A minibinder against the TPRKB-like subunit of the EKC/KEOPS complex

The target is the EKC/KEOPS complex subunit TPRKB-like from Schistocerca; the sequence shown may be one domain of it.

Target sequence: MFREELDQDSGYSIVLFLVENVRNTPELRKLVISGGLECCIVKPSLIVNPFQVVVAGNKAVISMGRGKMSTRNIYTEILYNLSPTKQISQSLIKFGIDDKEDRILVCVLEKCGEKKAEEVLEKIQGDECPIDQLSKFTDVMLVKKTYKINDSECYSSNILDSVVSRISTKEIVV

Starting binder, a 74-residue minibinder: MRRRRRRRRKKAFRRYRKFLKKLEKLEETGKYDDDFERIKEIGRLFKFLFTRYMNKNDFDRLSALLITFEKRLQ

Here is the predicted structure of the unmutated complex.
Amino acid sequence: MFREELDQDSGYSIVLFLVENVRNTPELRKLVISGGLECCIVKPSLIVNPFQVVVAGNKAVISMGRGKMSTRNIYTEILYNLSPTKQISQSLIKFGIDDKEDRILVCVLEKCGEKKAEEVLEKIQGDECPIDQLSKFTDVMLVKKTYKINDSECYSSNILDSVVSRISTKEIVV
Amino acid sequence: MRRRRRRRRKKAFRRYRKFLKKLEKLEETGKYDDDFERIKEIGRLFKFLFTRYMNKNDFDRLSALLITFEKRLQ
């Protein structure tokens, strides 16, 4: 599992893990929607690097600590923050999984001493794979299209940095 | 190698301080409605990014990111 501490004042860490050959995606979606599973489940095709999700997660815990979240819970906030648009429903549909996905990226927030990520993993019927295999699931052309990253930018910069800048500045760009 | 890394580190710090001054100016203008809170959130988020990129010695990437941010704030 990939783990990184978020904003120091938040007290949260983010945990990311990959699962392939998932056999119970409709059950997982129902559990997430009902609040029975404390995570967000992200389409790995739209994620170029774990740090992309770290930035979205860090943005979410900052907004939560200030009472300024755009969505009702922290995990929908992460999905919203991943999106380059301000349309909440479209963002959740675009970055969240549907019932037919058999490859998922799972994002869990933990406070010190919590083992929530392992509890979530236990409910997933599939094969956990190393996070460094994320790139085999990434659709780089879809990412460029989704974030509107043109060819000249791709030539002069790292695609991850282009995505991170768009996530970080979404609210101030008119 | 060590000399090149130190120069890139100094360049990244200089760009970050310039970016912070730009945020202060935006805050002082008061021209955006609820933007004062958004500018504080961006500052806090960028402090996280700066710290992480500096700790990883990713100085050129941090400099490129700061340039992109400055363009988006215009």

Every structure, contact and effect on binding described here is a structure prediction model's reasonable guess, and none has been measured.

Design 1. The substitutions are E41L and Y53G, both on the binder's helix 2. E41 lies against the target's I62 and R66 and forms a salt bridge with R66. Y53, further along the helix, rests on the target's F51 and hydrogen-bonds to D161. Provided E41L and Y53G are present, the binder's hold on the target is predicted to loosen greatly. The model finds no dependable placement for this variant, so its new contacts cannot be read. Leucine cannot pair with R66 and glycine has no side chain to offer F51 or D161, which probably contributes, though the two losses cannot be separated. The starting binder remains the current lead.

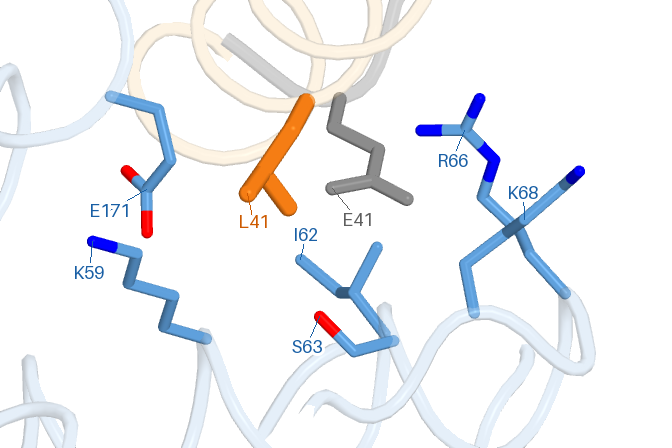
Close-up of E41L, with the old side chain gray, the new one orange and the target's K59, I62, S63, R66, K68 and E171 blue. In every panel, a dashed line is a polar contact in that particular model; some don't hold up in repeat predictions, and the text doesn't count them.

Design 2. Here F48D on helix 2 is combined with R61Q near the start of helix 3. F48 fits its ring among the target's L6, F51, V54 and N58, while R61 lies against D161 and forms a salt bridge with it. Introduced into this binder, the pair is predicted to be a severe setback for binding. Again the model offers no pose that can be trusted in detail. The likely reason is that aspartate brings a charge to a largely greasy site, while glutamine gives up the charge that answers D161; the pair does not show which matters more. The lead is unchanged.

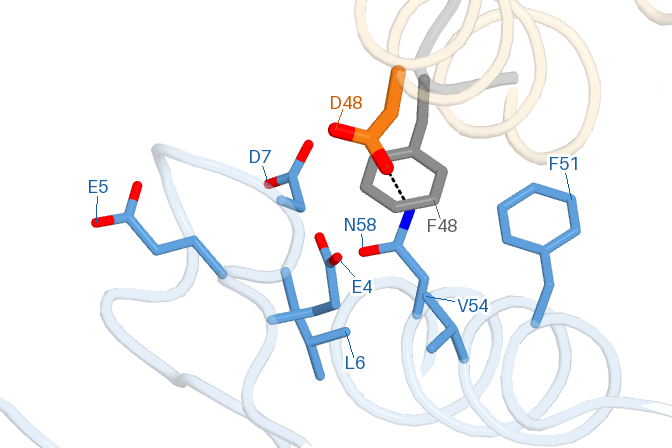
Close-up of F48D with the target's E4, E5, L6, D7, F51, V54 and N58.

Design 3. The single substitution is D34V, in the loop that precedes helix 2. D34 has no steady contact with the target. For variant D34V, predicted affinity versus the current lead is higher, by a plain margin. V34 now rests against the target's I172. Nearby, the binder's R38 gains hydrogen bonds to the backbone of K68 and to S70. A small greasy side chain probably suits I172 better than a charged one does. D34V is carried forward.

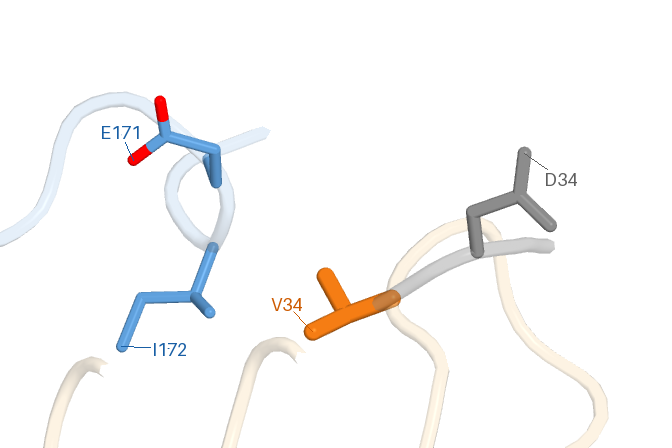
Close-up of D34V, the old binder laid onto the new pose, with the target's E171 and I172.

Design 4. The substitutions are K40E and R44Q, one helical turn apart on helix 2. K40 lies against the target's R66, a like charge. R44 also sits close to R66, but it touches I62 and forms a salt bridge with D7 as well. Provided K40E and R44Q are present, the binder's hold on the target is predicted to tighten, again by a plain margin. E40 makes only slight contact with R66. Q44 hydrogen-bonds to both D7 and R66 and still lies against D7 and I62, and the binder's L45 now reaches I62 too. Removing two positive charges from the neighborhood of R66 is a plausible cause, with the credit shared between the substitutions. Both are carried forward.

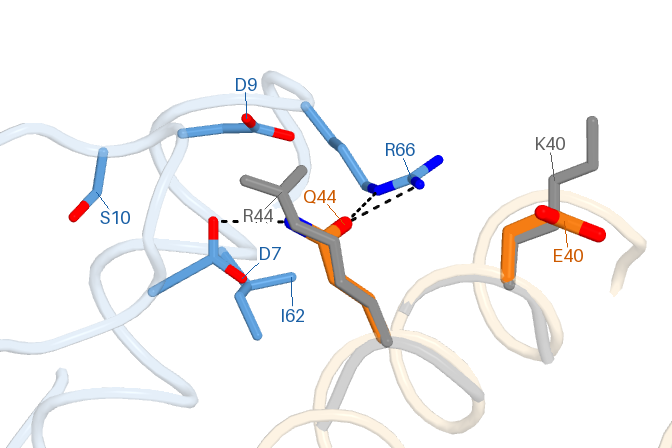
Close-up of R44Q and K40E with the target's D7, D9, S10, I62 and R66.

Design 5. Two tryptophans enter helix 2 together, as E41W and Q44W. In the current lead, E41 lies against the target's I62, S63, R66 and K68, and Q44 makes the contacts with D7, I62 and R66 just described. Introduced into this binder, the two tryptophans are predicted to be a severe setback for binding. The model gives no reliable pose, so where the new rings go is unknown. Two large, mostly greasy side chains probably suit a patch containing D7, R66 and K68 poorly. The lead stays as it was.

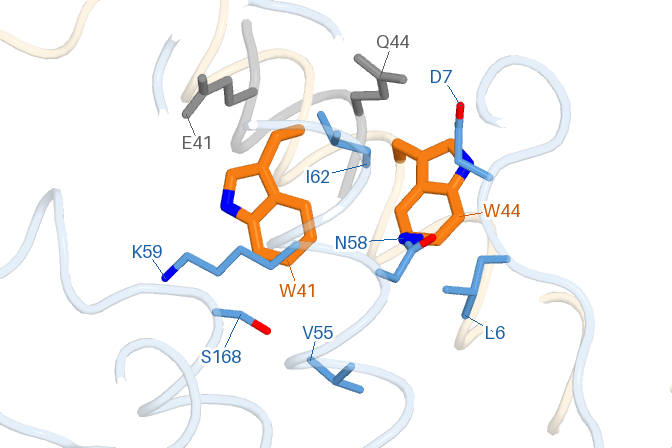
Close-up of E41W and Q44W with the target's L6, D7, V55, N58, K59, I62 and S168.

Design 6. The substitution is L73M, near the end of helix 3. L73 makes only a glancing contact with the target's I172. For variant L73M, predicted affinity versus the current lead is similar. M73 has no steady contact with the target, and the binder's L45 no longer touches N58. One greasy side chain replaces another where little contact existed, so a small effect is unsurprising. L73M is not carried forward.

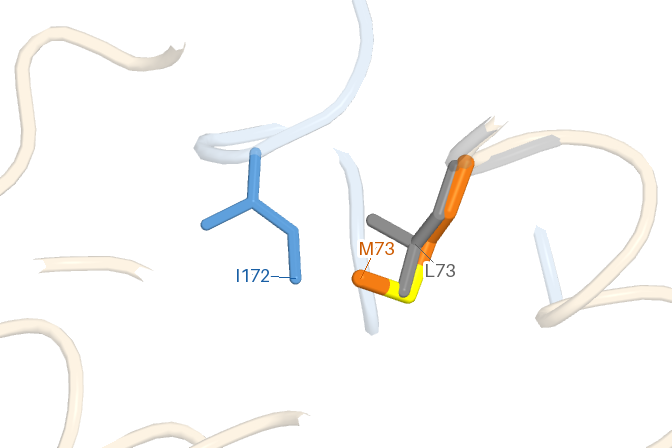
Close-up of L73M with the target's I172.

Design 7. The substitution is E37K, at the beginning of helix 2. E37 forms a salt bridge with the target's R66 in the starting binder; in the current lead it lies along K68. Provided E37K is present, the binder's hold on the target is predicted to loosen greatly. K37 still lies along K68, but now as a like charge. The binder's F69 gains S165 and S168 and its R72 gains S165, while F46 loses T169, L49 loses V164 and Y53 loses its hydrogen bond to D161. Repulsion between positive charges is the likely reason. The lead is unchanged.

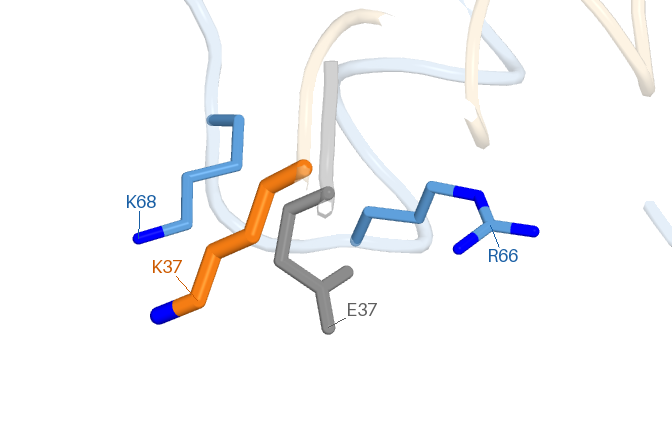
Close-up of E37K with the target's R66 and K68.

Design 8. This design changes helix 1, with L23I and L26Y. L23 just grazes the target's I172, while L26 rests firmly against it. Introduced into this binder, the pair is predicted to be a severe setback for binding. Neither I23 nor Y26 keeps a steady contact with the target. F69 gains S165 and S168 and R72 gains S165, but L45 lets go of N58 and I62, and F69 lets go of I172. The bulkier, more polar tyrosine may fit poorly beside I172, although L23I could also contribute. Neither substitution is kept.

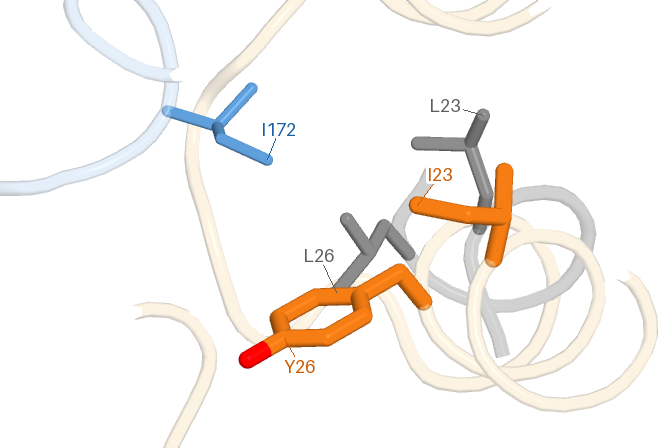
Close-up of L26Y and L23I with the target's I172.

Design 9. R61M changes helix 3 alone. As in the starting binder, R61 lies against the target's D161 and forms a salt bridge with it. For variant R61M, predicted affinity versus the current lead is lower, by a plain margin. M61 still touches D161, but the salt bridge is gone. L45 also loses N58, L49 loses V164 and L65 loses D161. An uncharged side chain cannot answer the aspartate's charge, which probably explains much of the loss. R61 stays.

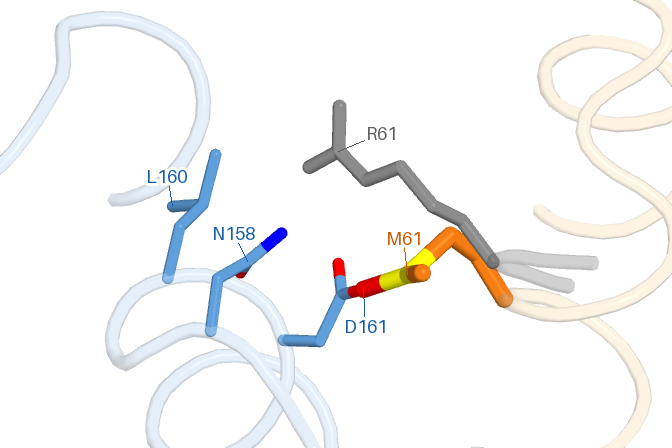
Close-up of R61M with the target's N158, L160 and D161.

Design 10. Two helix 2 substitutions are combined, Q44Y and R52L. Q44 hydrogen-bonds to the target's D7 and R66 and lies against D7 and I62. R52 touches E4 and F51 and forms a salt bridge with E4. Provided Q44Y and R52L are present, the binder's hold on the target is predicted to loosen greatly. Y44 touches I62 and R66 but not D7, and L52 keeps only F51. E40 now lies against R66, E41 forms a salt bridge with R66 and F69 reaches V164, while L45 loses N58 and I62 and F46 loses T169. The new contacts probably do not repay the polar ones lost at D7 and E4. The lead stays as it was.

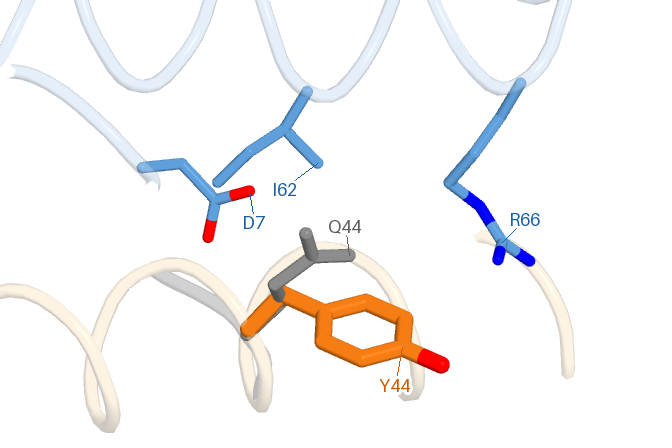
Close-up of Q44Y with the target's D7, I62 and R66.

Design 11. The substitutions are G43I and F46V, in the middle of helix 2. G43 has no steady contact with the target, and F46 lies against S168 and T169. Introduced into this binder, the pair is predicted to be a large improvement for binding. Neither I43 nor V46 touches the target steadily. F69 gains S165 and S168, whereas L49 loses V164, Y53 loses its hydrogen bond to D161 and L65 loses S165. These contacts do not explain so large a gain, and the two substitutions cannot be told apart. Both are carried forward.

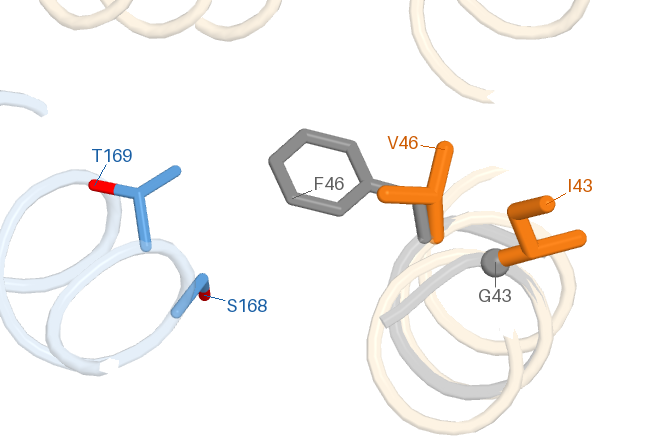
Close-up of F46V and G43I with the target's S168 and T169.

Design 12. Both substitutions, E40K and R52E, reverse a charge on helix 2. E40 makes slight contact with the target's R66, and R52 holds its salt bridge with E4 while resting on F51. For this double variant, predicted affinity versus the current lead is far lower. K40 touches R66 as lightly as before, and E52 still rests on F51 but now sits close to E4 as a like charge. R38 comes near K68, also a like charge; L49 regains V164, Y53 regains its hydrogen bond to D161, and L45 loses N58. Placing like charges together is the probable fault, with the blame shared. The lead is unchanged.

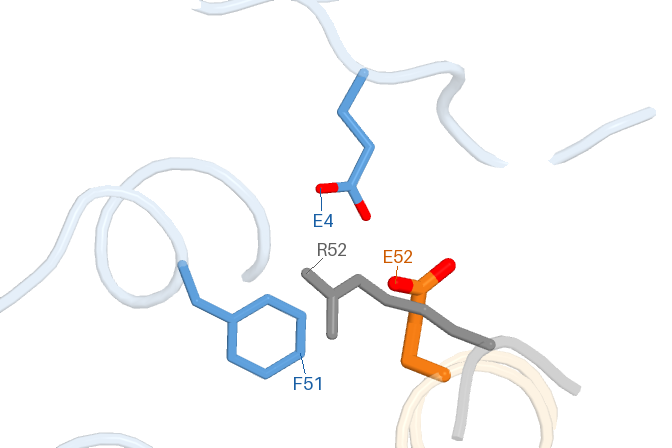
Close-up of R52E with the target's E4 and F51.

Design 13. L49S on helix 2 is paired with F69H on helix 3. L49 rests on the target's F51, and F69 lies across S165, S168 and T169. Provided L49S and F69H are present, the binder's hold on the target is predicted to loosen greatly. No trustworthy pose emerges, so the replacement contacts remain unknown. Both substitutions trade a greasy side chain for a more polar one, which probably weakens the packing. Neither is kept.

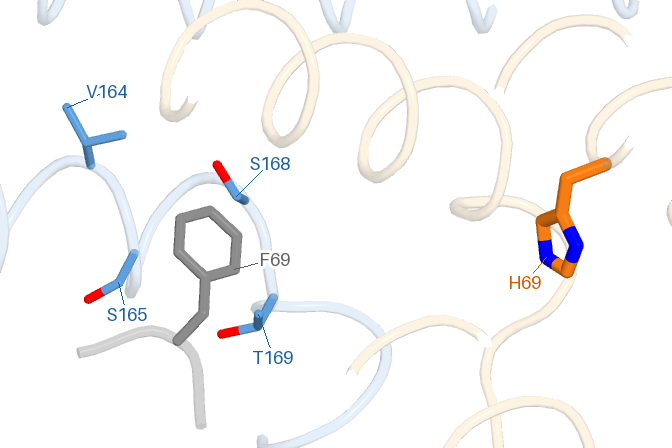
Close-up of F69H, the variant laid onto the earlier design's pose, with the target's V164, S165, S168 and T169.

Design 14. Neighboring glutamates on helix 2 become basic, through E40R and E41K. E40 makes slight contact with the target's R66; E41 lies against I62, S63 and R66 and hydrogen-bonds to S63. Introduced into this binder, the pair is predicted to be a severe setback for binding. R40 still makes only slight contact with R66. K41 keeps I62 and S63 and hydrogen-bonds to the backbone of K68, but R38 loses its own hydrogen bond there, and L26 and Y32 come away from I172. Added positive charge near R66 and K68 is the likely reason. The lead stays as it was.

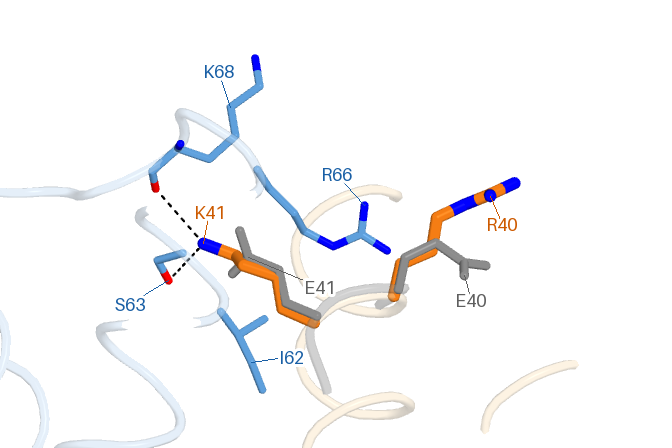
Close-up of E41K and E40R with the target's I62, S63, R66 and K68.

Design 15. The last substitution is R61Y, alone on helix 3. R61 forms its salt bridge with the target's D161. For variant R61Y, predicted affinity versus the current lead is far lower. Y61 only brushes N158 and D161. F69 gains V164 and R72 gains T169, while L65 loses V164. An aromatic ring without a positive charge probably cannot replace the salt bridge. R61 stays.

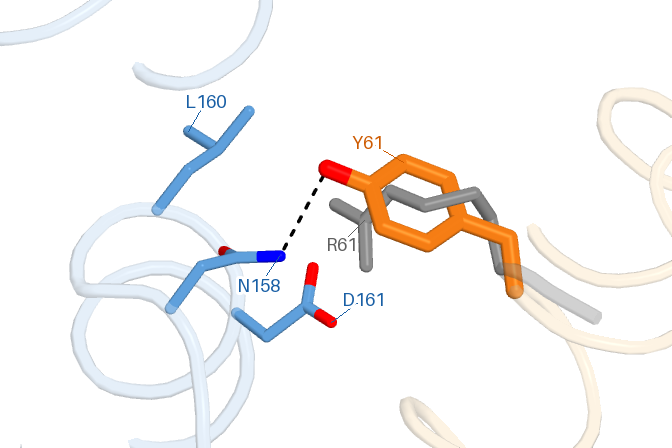
Close-up of R61Y with the target's N158, L160 and D161.

The best design overall is therefore the one reached at design 11, which carries D34V, K40E, G43I, R44Q and F46V. Its predicted binding is far better than that of the starting binder.

Final binder: MRRRRRRRRKKAFRRYRKFLKKLEKLEETGKYDVDFERIEEIIQLVKFLFTRYMNKNDFDRLSALLITFEKRLQ

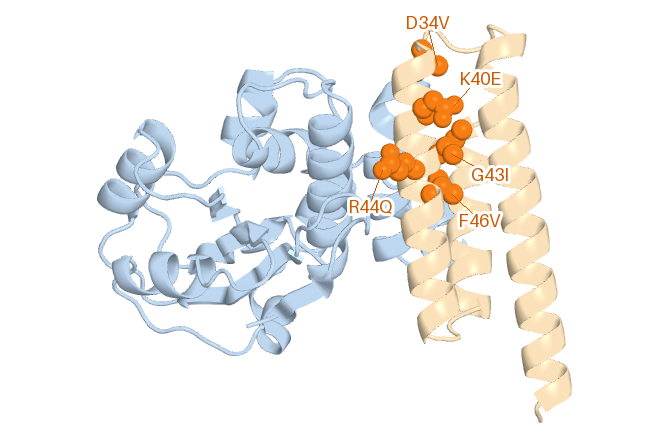
The whole final complex, target pale blue and binder pale orange, with the side chains that differ from the start as orange spheres.

What this target wants from a binder, so far as the predictions show, is a greasy core with well-matched charges around it. Near the target's R66 and K68, they favor acidic or neutral side chains. E37 should stay acidic, since lysine alone is costly there. E41 looks equally important, but leucine, tryptophan and lysine were each tried there only alongside a second substitution. At position 44, glutamine serves both D7 and R66, and the designs with tyrosine or tryptophan fare far worse, again in pairs.

Opposite D161, the predictions favor arginine at position 61: methionine and tyrosine each lose ground on their own, and glutamine does so in a pair. Arginine at position 52 appears to play the same part for E4, though leucine and glutamate there were tested only in combination.

For the greasy contacts, the predictions favor keeping F48 among L6, V54 and N58, L49 on F51, and F69 over S165, S168 and T169; polar replacements accompany large losses, but never singly. I172 welcomes greasy neighbors, most clearly V34 and perhaps L26, while position 73 tolerates methionine. The gain from I43 and V46 is large but unexplained, so it is better kept as a pair than turned into a rule. Above all, the predictions advise against positive charge beside R66 and K68, negative charge beside E4, and the loss of positive charge beside D161.